# Reshaping a minibinder for a P-II family nitrogen regulator

A loop proline, set just after two lysines, is the landmark of this site on the P-II family nitrogen regulator from Candidatus Hecatella orcuttiae. The site also takes in a short stretch of strand and a long loop mixing charged and hydrophobic residues.

Target sequence: MKKIEAYIKSDKLKEAIHELKKIGVPGFTYYAVTGHGREEEVKGFVPRGISAIPIKEDILPRTKIEIMCNDKDVDKIFEAIWKACCTKKPGDGMVFVSPITAAYKLKAKEKLSKLE

Starting minibinder, 67 residues: GTEELKEKYFKLYKEYYKKKGKTMDYDSKLPTTYKGREAIAYIFLVWNPNDFDDYFYLVVLIILDDQ

Predicted starting complex, target first:
Amino acid sequence: MKKIEAYIKSDKLKEAIHELKKIGVPGFTYYAVTGHGREEEVKGFVPRGISAIPIKEDILPRTKIEIMCNDKDVDKIFEAIWKACCTKKPGDGMVFVSPITAAYKLKAKEKLSKLE
Amino acid sequence: GTEELKEKYFKLYKEYYKKKGKTMDYDSKLPTTYKGREAIAYIFLVWNPNDFDDYFYLVVLIILDDQ
Repeated sequence: MKKIEAYIKSDKLKEAIHELKKIGVPGFTYYAVTGHGREEEVKGFVPRGISAIPIKEDILPRTKIEIMCNDKDVDKIFEAIWKACCTKKPGDGMVFVSPITAAYKLKAKEKLSKLE
Repeated sequence: GTEELKEKYFKLYKEYYKKKGKTMDYDSKLPTTYKGREAIAYIFLVWNPNDFDDYFYLVVLIILDDQ
């Protein structure tokens, strides 16, 4: 079992949800996050006669999608996210994959060996 | 309104950075505050199409006219 964490531009969320639904993933959650770029300088400007302003580096609005899946489904889930989010530009986002050591259903106190 | 100002400064800076060999795209917007005033931060990506590591974010902060 794997956990997929995708960090995407928030305006790509609708298309990402559409692509994920097409492939029938077991379930996913998403929420707004704020991005802090690498050493990227953020340049601020206020048009109506105010000088340059210091802008905090944590200004990038992004969305995190969390998906728990079986190992066999990782590649198709990545391809769905890639299809929705790739523009061949910087800032398209990243996808991380990590193992799940245990999963349980709360309803029945059931330890899972796979996700349905 | 603020979208008119966003488009004005997008076109201005897009032309400016085009002359420097860079491409500029709209990234996002973020409601925020600046010195106690409501504002919208319009975020633009400025990047080099020949080097994806050569980029930065340009933020145009539009103060809302409720002050």

All structures and outcomes here are computed predictions, unverified by experiment. Substitutions are always in the binder, and the residues they contact belong to the target.

## Candidate 1

The binder's third strand takes tyrosine in place of Phe56, which touches target Lys43, and serine in place of Val59, which touches Val42 and Ile55 and pairs with the backbone of Lys43 and Phe45. The predicted effect is that binding gets stronger, so both stay.

The binder shifts: Tyr56 meets Glu40, while Ser59 pairs with Ile55's backbone and hydrogen-bonds to Glu57. A small polar residue may favor this new strand alignment.

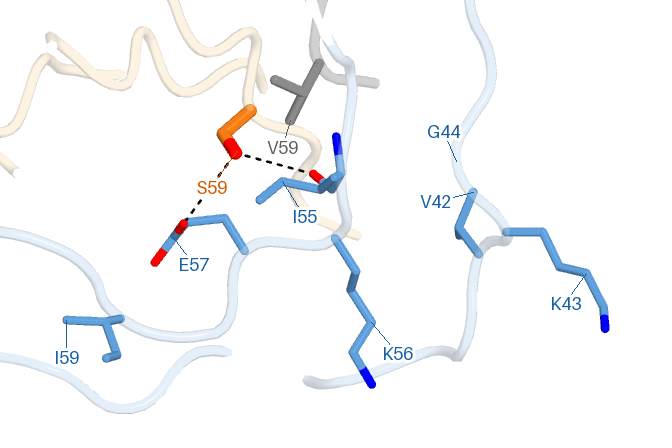
Serine (orange) in place of Val59 (gray), with target residues including Val42, Ile55 and Glu57 (blue). The close-ups each come from a single predicted structure, whose polar contacts are dashed; some don't hold up in repeat predictions, and the text doesn't count them.

## Candidate 2

Arginine goes in place of first-strand Lys29, which grazes target Pro61, and proline in place of loop Asp53, which makes a backbone hydrogen bond with Arg38. This variant is predicted to bind far worse than the best design so far and is dropped.

No reliable binding arrangement emerges, leaving no contacts to explain why.

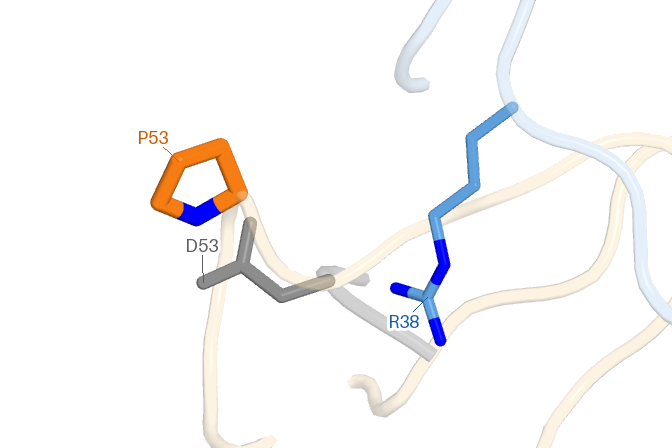
Proline in place of Asp53, with target Arg38.

## Candidate 3

Glutamate goes in place of first-helix Leu5, which has no steady contact, and histidine in place of first-strand Leu30, which brushes target Ile59 and Pro61. Predicted binding improves, and both are kept.

Glu5 hydrogen-bonds to Ser51's backbone, while His30 bonds to Glu57 and rests on Pro61. Each plausibly turns an underused leucine into a polar anchor.

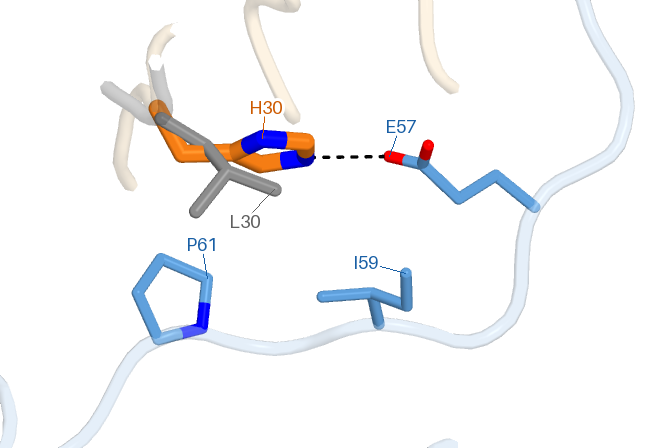
Histidine in place of Leu30, with target Glu57, Ile59 and Pro61.

## Candidate 4

Tryptophan goes in place of first-strand Asp25, salt-bridged to target Lys89, and glutamine in place of second-strand Trp47, which covers Lys89 and Pro90. The binder loses much of its predicted affinity, so neither stays.

Trp25 touches Lys89 without pairing its charge, and Gln47 reaches only Pro90. Both may loosen the hold on that lysine.

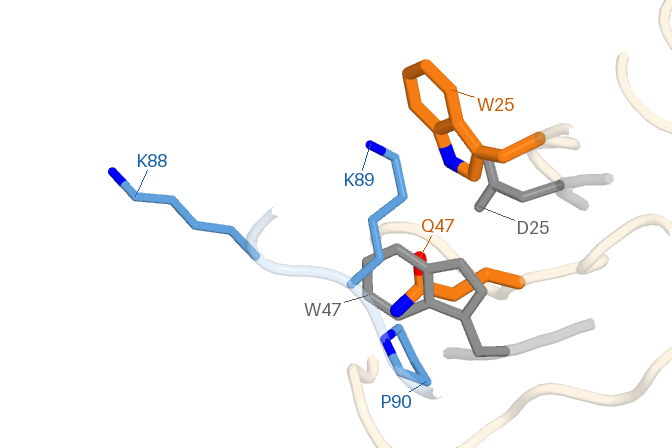
Glutamine in place of Trp47 and tryptophan in place of Asp25, with target Lys88, Lys89 and Pro90.

## Candidate 5

Proline goes in place of Lys29, at the edge of target Pro61, and tyrosine in place of second-strand Leu45, which touches Pro90. Computed affinity sinks far below that of the best design so far, and both are discarded.

The binder's placement becomes uncertain. Proline, lacking a backbone NH, may disrupt the strand, or tyrosine may crowd Pro90.

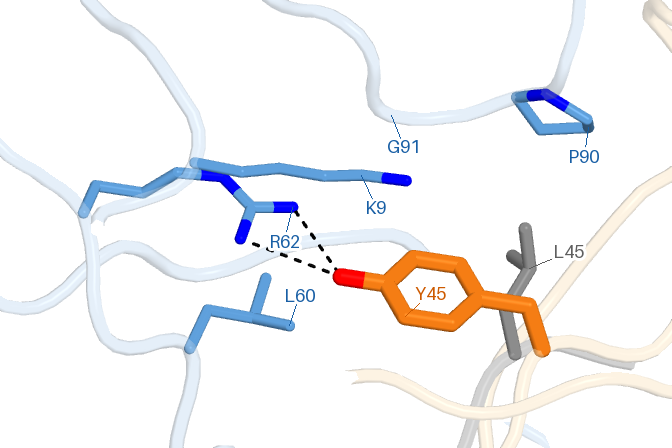
Tyrosine in place of Leu45, with target Leu60, Arg62 and Pro90.

## Candidate 6

Phenylalanine goes in place of helix Tyr13, hydrogen-bonded to target Phe45's backbone, and alanine in place of third-strand Leu61, which pairs with Ile53's backbone and touches Ile55. Binding is expected to get stronger, and both carry forward.

Phe13 lies against Pro47, and Ala61 keeps the leucine's contacts. Binder Thr32 and Ser59 gain hydrogen bonds to Glu57 and Glu39 respectively, perhaps because less bulk lets the chains settle together.

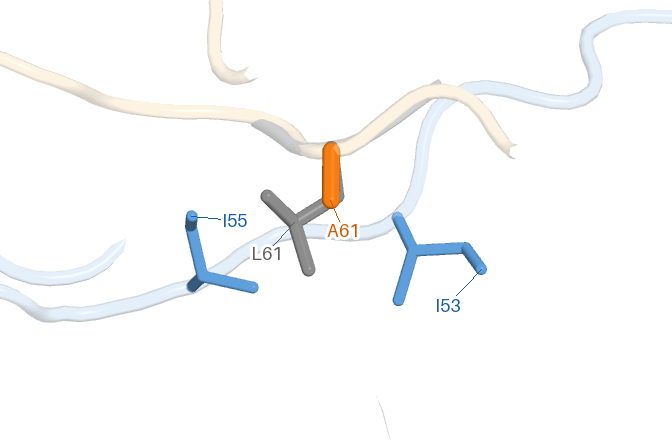
Alanine in place of Leu61, with target Ile53 and Ile55.

## Candidate 7

Glutamate goes in place of first-strand Asp27, salt-bridged to target Arg62, and glutamine in place of third-strand Tyr57, which touches Gly37 and Leu60 and hydrogen-bonds to Arg38, Glu40 and Arg62. The variant is modelled as a far worse binder and is set aside.

It has no dependable placement. The area around Arg62 may need the shorter acid, the aromatic ring, or both.

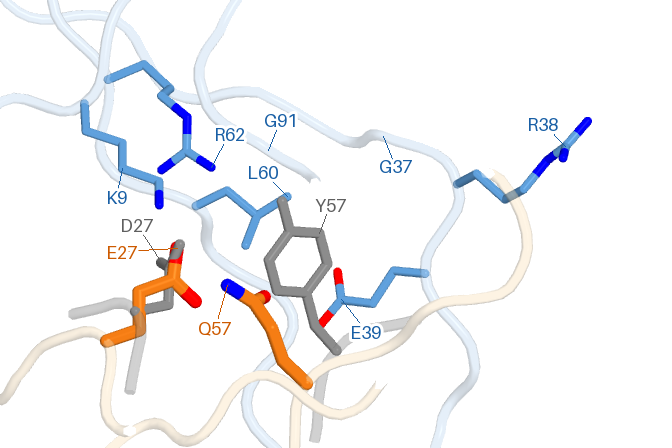
Glutamine in place of Tyr57 and glutamate in place of Asp27, with target Arg38, Leu60 and Arg62.

## Candidate 8

Glutamate goes in place of Asp25, the partner of target Lys89, and tryptophan in place of third-strand Tyr55, which contacts Arg38 and Pro90. Modelled binding deteriorates sharply, so neither is kept.

No convincing complex appears. Charge and aromatic character are preserved, which suggests that size matters at one or both positions.

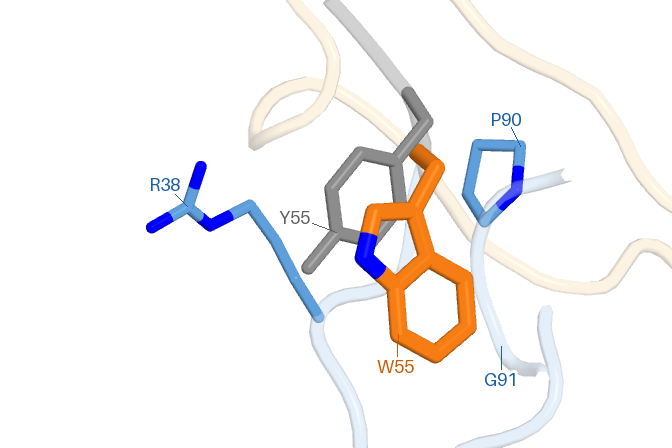
Tryptophan in place of Tyr55, with target Arg38, Pro90 and Gly91.

## Candidate 9

Glutamine goes in place of Tyr56, which rests on target Glu40, and valine in place of Ala61, beside Ile53 and Ile55. The binder is expected to lose a great deal of affinity, and both are dropped.

Gln56 only grazes Lys43, while Val61 touches Ile55 but loses the backbone bond to Ile53. Its branched side chain may hold the chains apart.

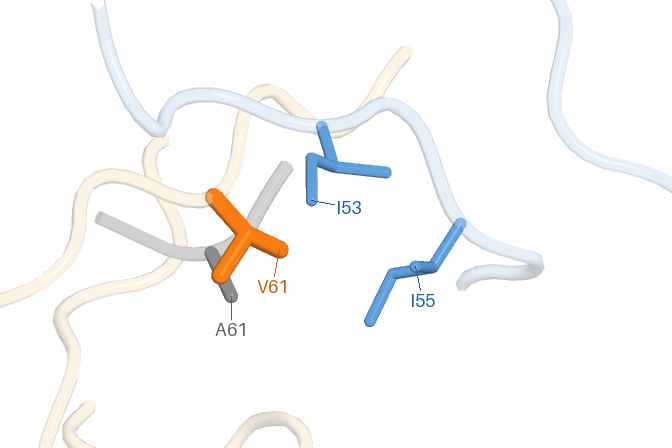
Valine in place of Ala61, with target Ile53 and Ile55.

## Candidate 10

Isoleucine goes in place of His30, hydrogen-bonded to target Glu57, and leucine in place of Ala61, paired with Ile53. Predicted affinity falls far below that of the best design so far, which stands.

The binder shifts and both bonds vanish, although Ile30 still touches Ile59 and Pro61, and Leu61 touches Ile55. Hydrophobic contact apparently cannot make up the difference.

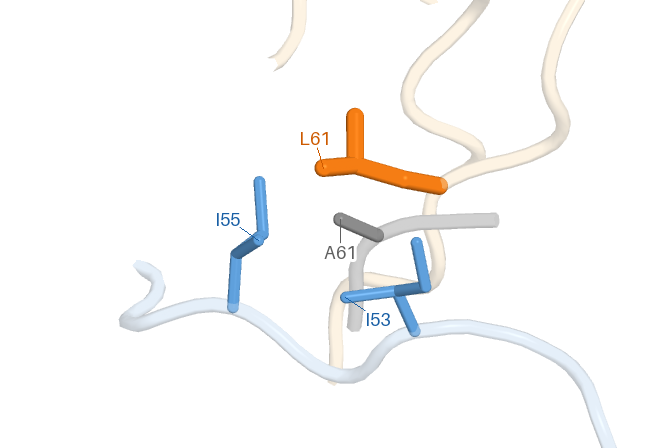
Leucine in place of Ala61, with target Ile53 and Ile55.

## Candidate 11

Tyrosine goes in place of Trp47, over target Lys89 and Pro90, and aspartate in place of loop Phe52, against Lys88. The predicted effect is that binding gets weaker, so neither stays.

Tyr47 keeps the same partners, but Asp52 leaves Lys88 and scarcely reaches Pro90. Despite the nearby lysines, nonpolar surface may matter more here than another negative charge.

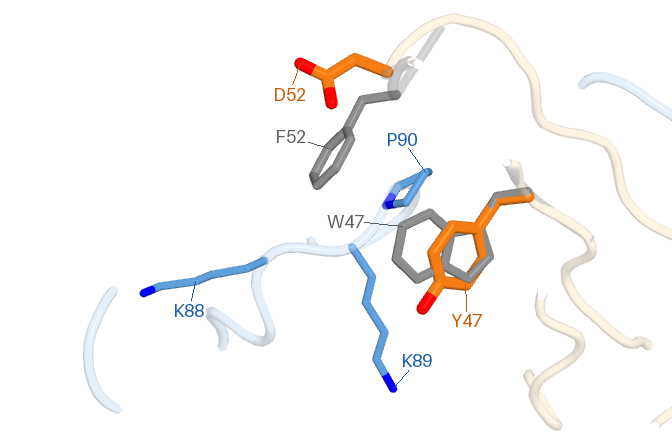
Tyrosine in place of Trp47 and aspartate in place of Phe52, with target Lys88, Lys89 and Pro90.

## Candidate 12

Valine goes in place of second-strand Ile43, which touches target Leu60 and Pro61, and leucine in place of Phe52, against Lys88. The variant is a better predicted binder and becomes the best design so far.

Val43 makes only faint contact, while Leu52 settles on Pro90. Binder Tyr55 and Tyr57 gain contacts with Arg38, so the smaller side chains may allow a better fit nearby.

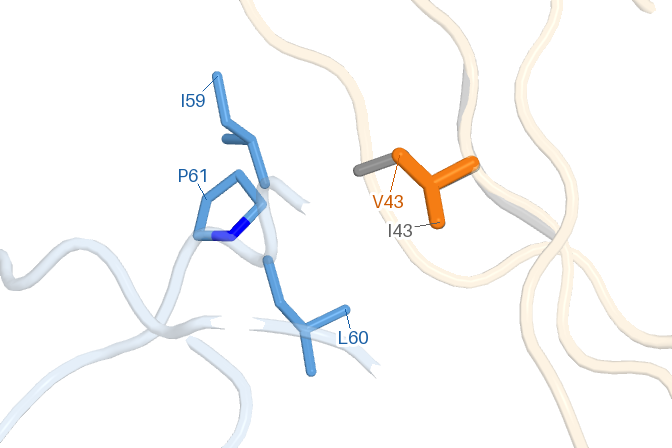
Valine in place of Ile43, with target Ile59, Leu60 and Pro61.

## Candidate 13

Tryptophan goes in place of Asp25, salt-bridged to target Lys89, and leucine in place of third-strand Ile62, which touches Ala52. Binding is expected to deteriorate, and both are discarded.

Each new residue touches the same partner as before, leaving the lost salt bridge as the likeliest cause.

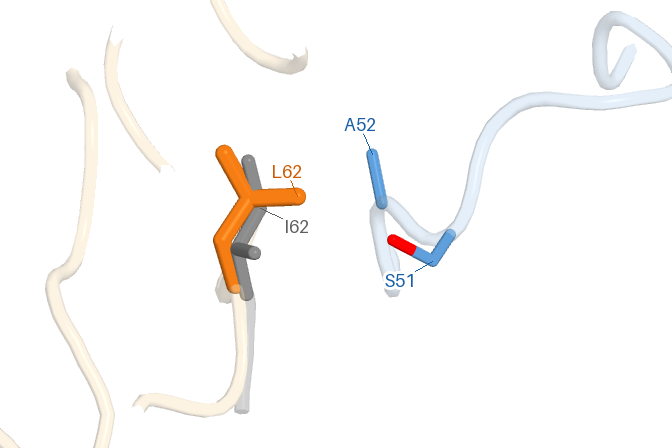
Leucine in place of Ile62, with target Ser51 and Ala52.

## Candidate 14

Methionine goes in place of His30, bonded to target Glu57, and phenylalanine in place of Tyr57, which lies along Arg38 to Glu40 and touches Leu60. The binder loses much of its computed affinity, so neither is kept.

Phe57 preserves the backbone pairing, but neither Met30 nor binder Thr32 bonds to Glu57. Leaving that acid unpartnered may be costly, though the missing tyrosine hydroxyl could also contribute.

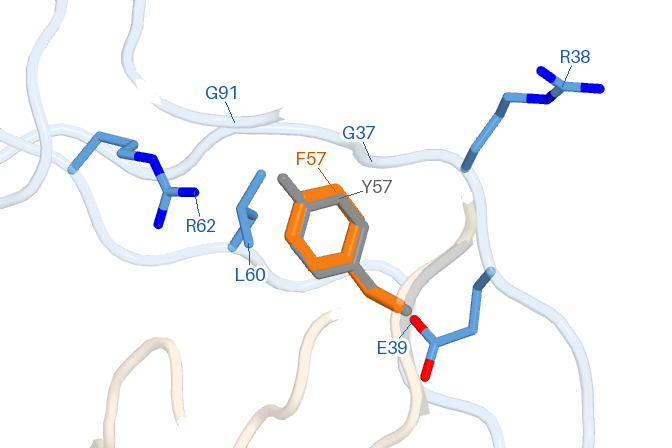
Phenylalanine in place of Tyr57, with target Gly37, Arg38, Leu60 and Arg62.

## Candidate 15

Tyrosine goes in place of Trp47, over target Lys89 and Pro90, and valine in place of Ser59, bonded to Glu39 and Ile55. Modelled affinity drops far below that of the best design so far, and both are set aside.

Tyr47 holds its contacts, while Val59 returns to pairing with Lys43 and Phe45. This supports the idea that position 59 sets the strand alignment.

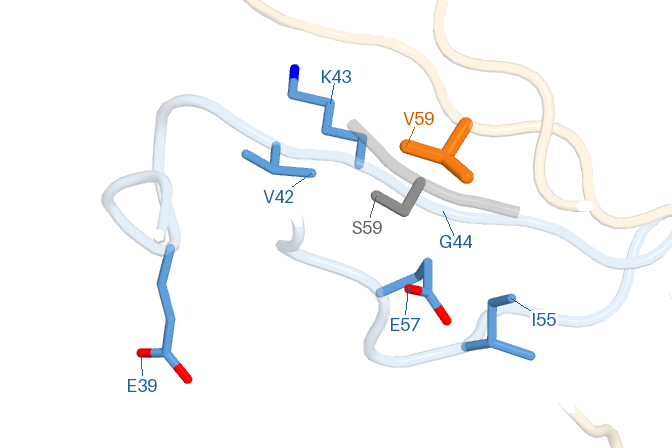
Valine in place of Ser59, with target Glu39, Lys43, Ile55 and Glu57.

## Candidate 16

Glutamine goes in place of Asp25 and asparagine in place of Asp27, the salt-bridge partners of target Lys89 and Arg62. Binding is predicted to get much weaker, so the aspartates stay.

The binder cannot be placed reliably. Neutral amides form no salt bridges, suggesting that at least one of these charges helps position it.

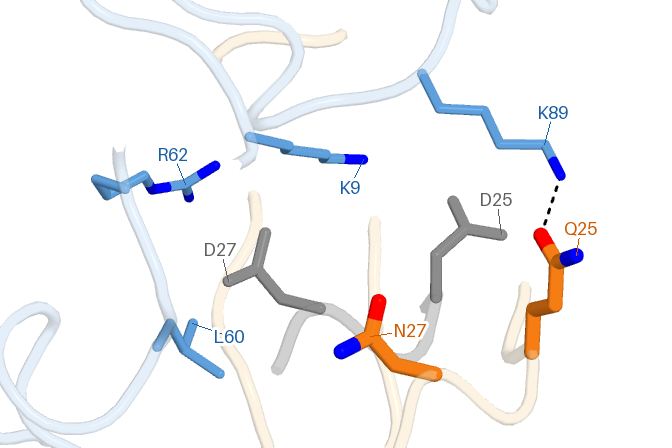
Glutamine in place of Asp25 and asparagine in place of Asp27, with target Lys9, Arg62 and Lys89.

## Candidate 17

Leucine goes in place of helix Tyr9, which touches target Ile50 and Ala52, and methionine in place of Ala61, paired with Ile53. The variant is predicted to bind worse and is dropped.

Leu9 meets Pro47 and Ile50, and Met61 keeps the backbone bond. Binder Tyr34 loses Ile55, however, possibly through crowding by the methionine.

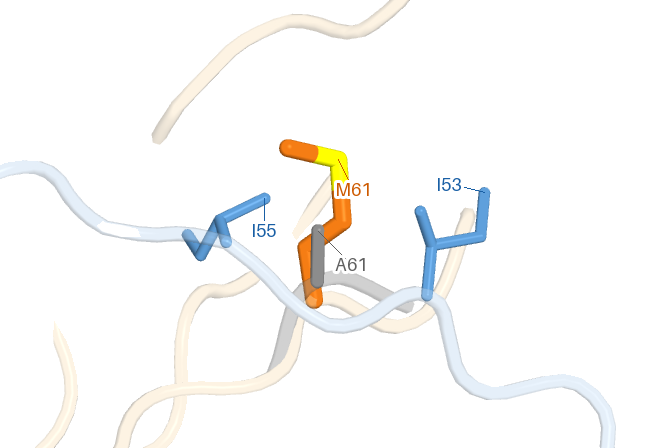
Methionine in place of Ala61, with target Ile53 and Ile55.

## Candidate 18

Isoleucine goes in place of Glu5, hydrogen-bonded to target Ser51, and proline in place of Asp53, now only brushing Arg38. Computed binding deteriorates, so neither carries forward.

Pro53 makes a backbone hydrogen bond with Arg38, but binder Tyr55 loses a bond to it, and Ile5 merely rests on Ser51. The lost polar contacts may explain the decline.

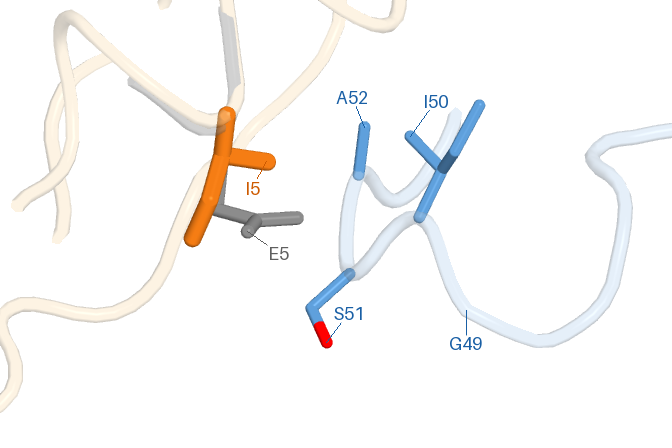
Isoleucine in place of Glu5, with target Ile50, Ser51 and Ala52.

## Candidate 19

The helix takes phenylalanine in place of Tyr9, against target Ile50 and Ala52, and arginine in place of Tyr16, which hardly reaches Lys43. The binder gains predicted affinity, and both are kept.

Phe9 contacts Val42 and Ala52, while Arg16 hydrogen-bonds to Phe45's backbone. The less polar ring plausibly suits this hydrophobic patch, and arginine supplies a long-reaching donor.

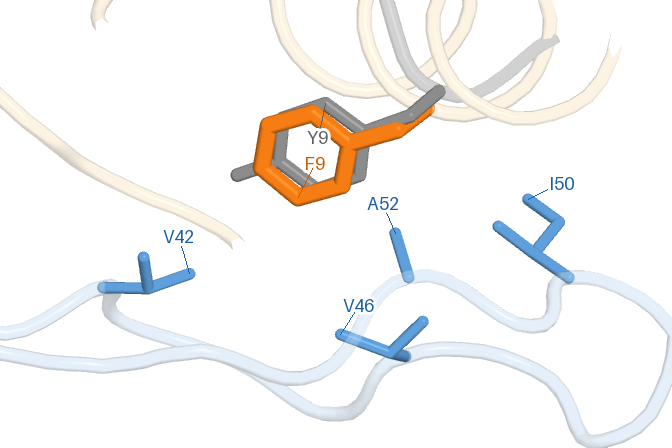
Phenylalanine in place of Tyr9, with target Val42, Val46, Ile50 and Ala52.

## What this target wants from a binder

Candidate 19 is the best overall, predicted to bind far better than the start. It combines Glu5, Phe9, Phe13, Arg16, His30, Val43, Leu52, Tyr56, Ser59 and Ala61.

Final sequence: GTEEEKEKFFKLFKERYKKKGKTMDYDSKHPTTYKGREAIAYVFLVWNPNDLDDYYYLSVAIILDDQ

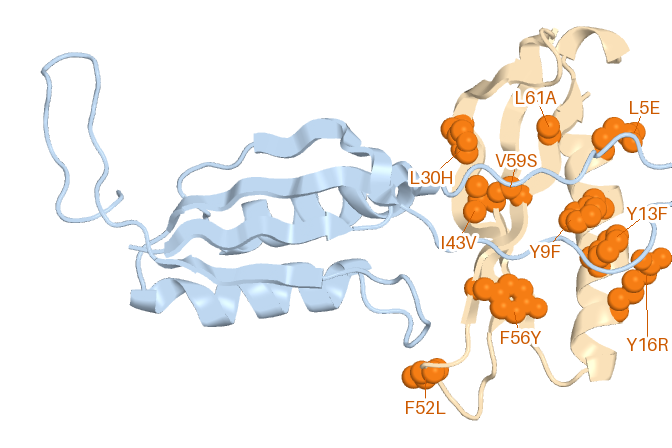
The final complex, with the target pale blue, the binder pale orange and side chains that differ from the start as orange spheres.

Substitutions came in pairs, so individual preferences are inferred. Around target Lys89, Pro90 and Arg62, the predictions favor aspartates at binder positions 25 and 27, supported by the nonpolar surfaces of Leu45, Trp47 and Tyr55.

Along the target's long loop, they favor backbone pairing through a binder strand with tyrosines at 56 and 57, serine at 59 and alanine at 61, plus hydrogen-bonding residues at 30 and 32 for target Glu57. On the binder's helix, they favor phenylalanines at 9 and 13, flanked by polar anchors at 5 and 16.

They disfavor neutralizing or lengthening those aspartates, shrinking binder Trp47, enlarging positions 45, 55 or 61, and making positions 5, 30 or 59 hydrophobic.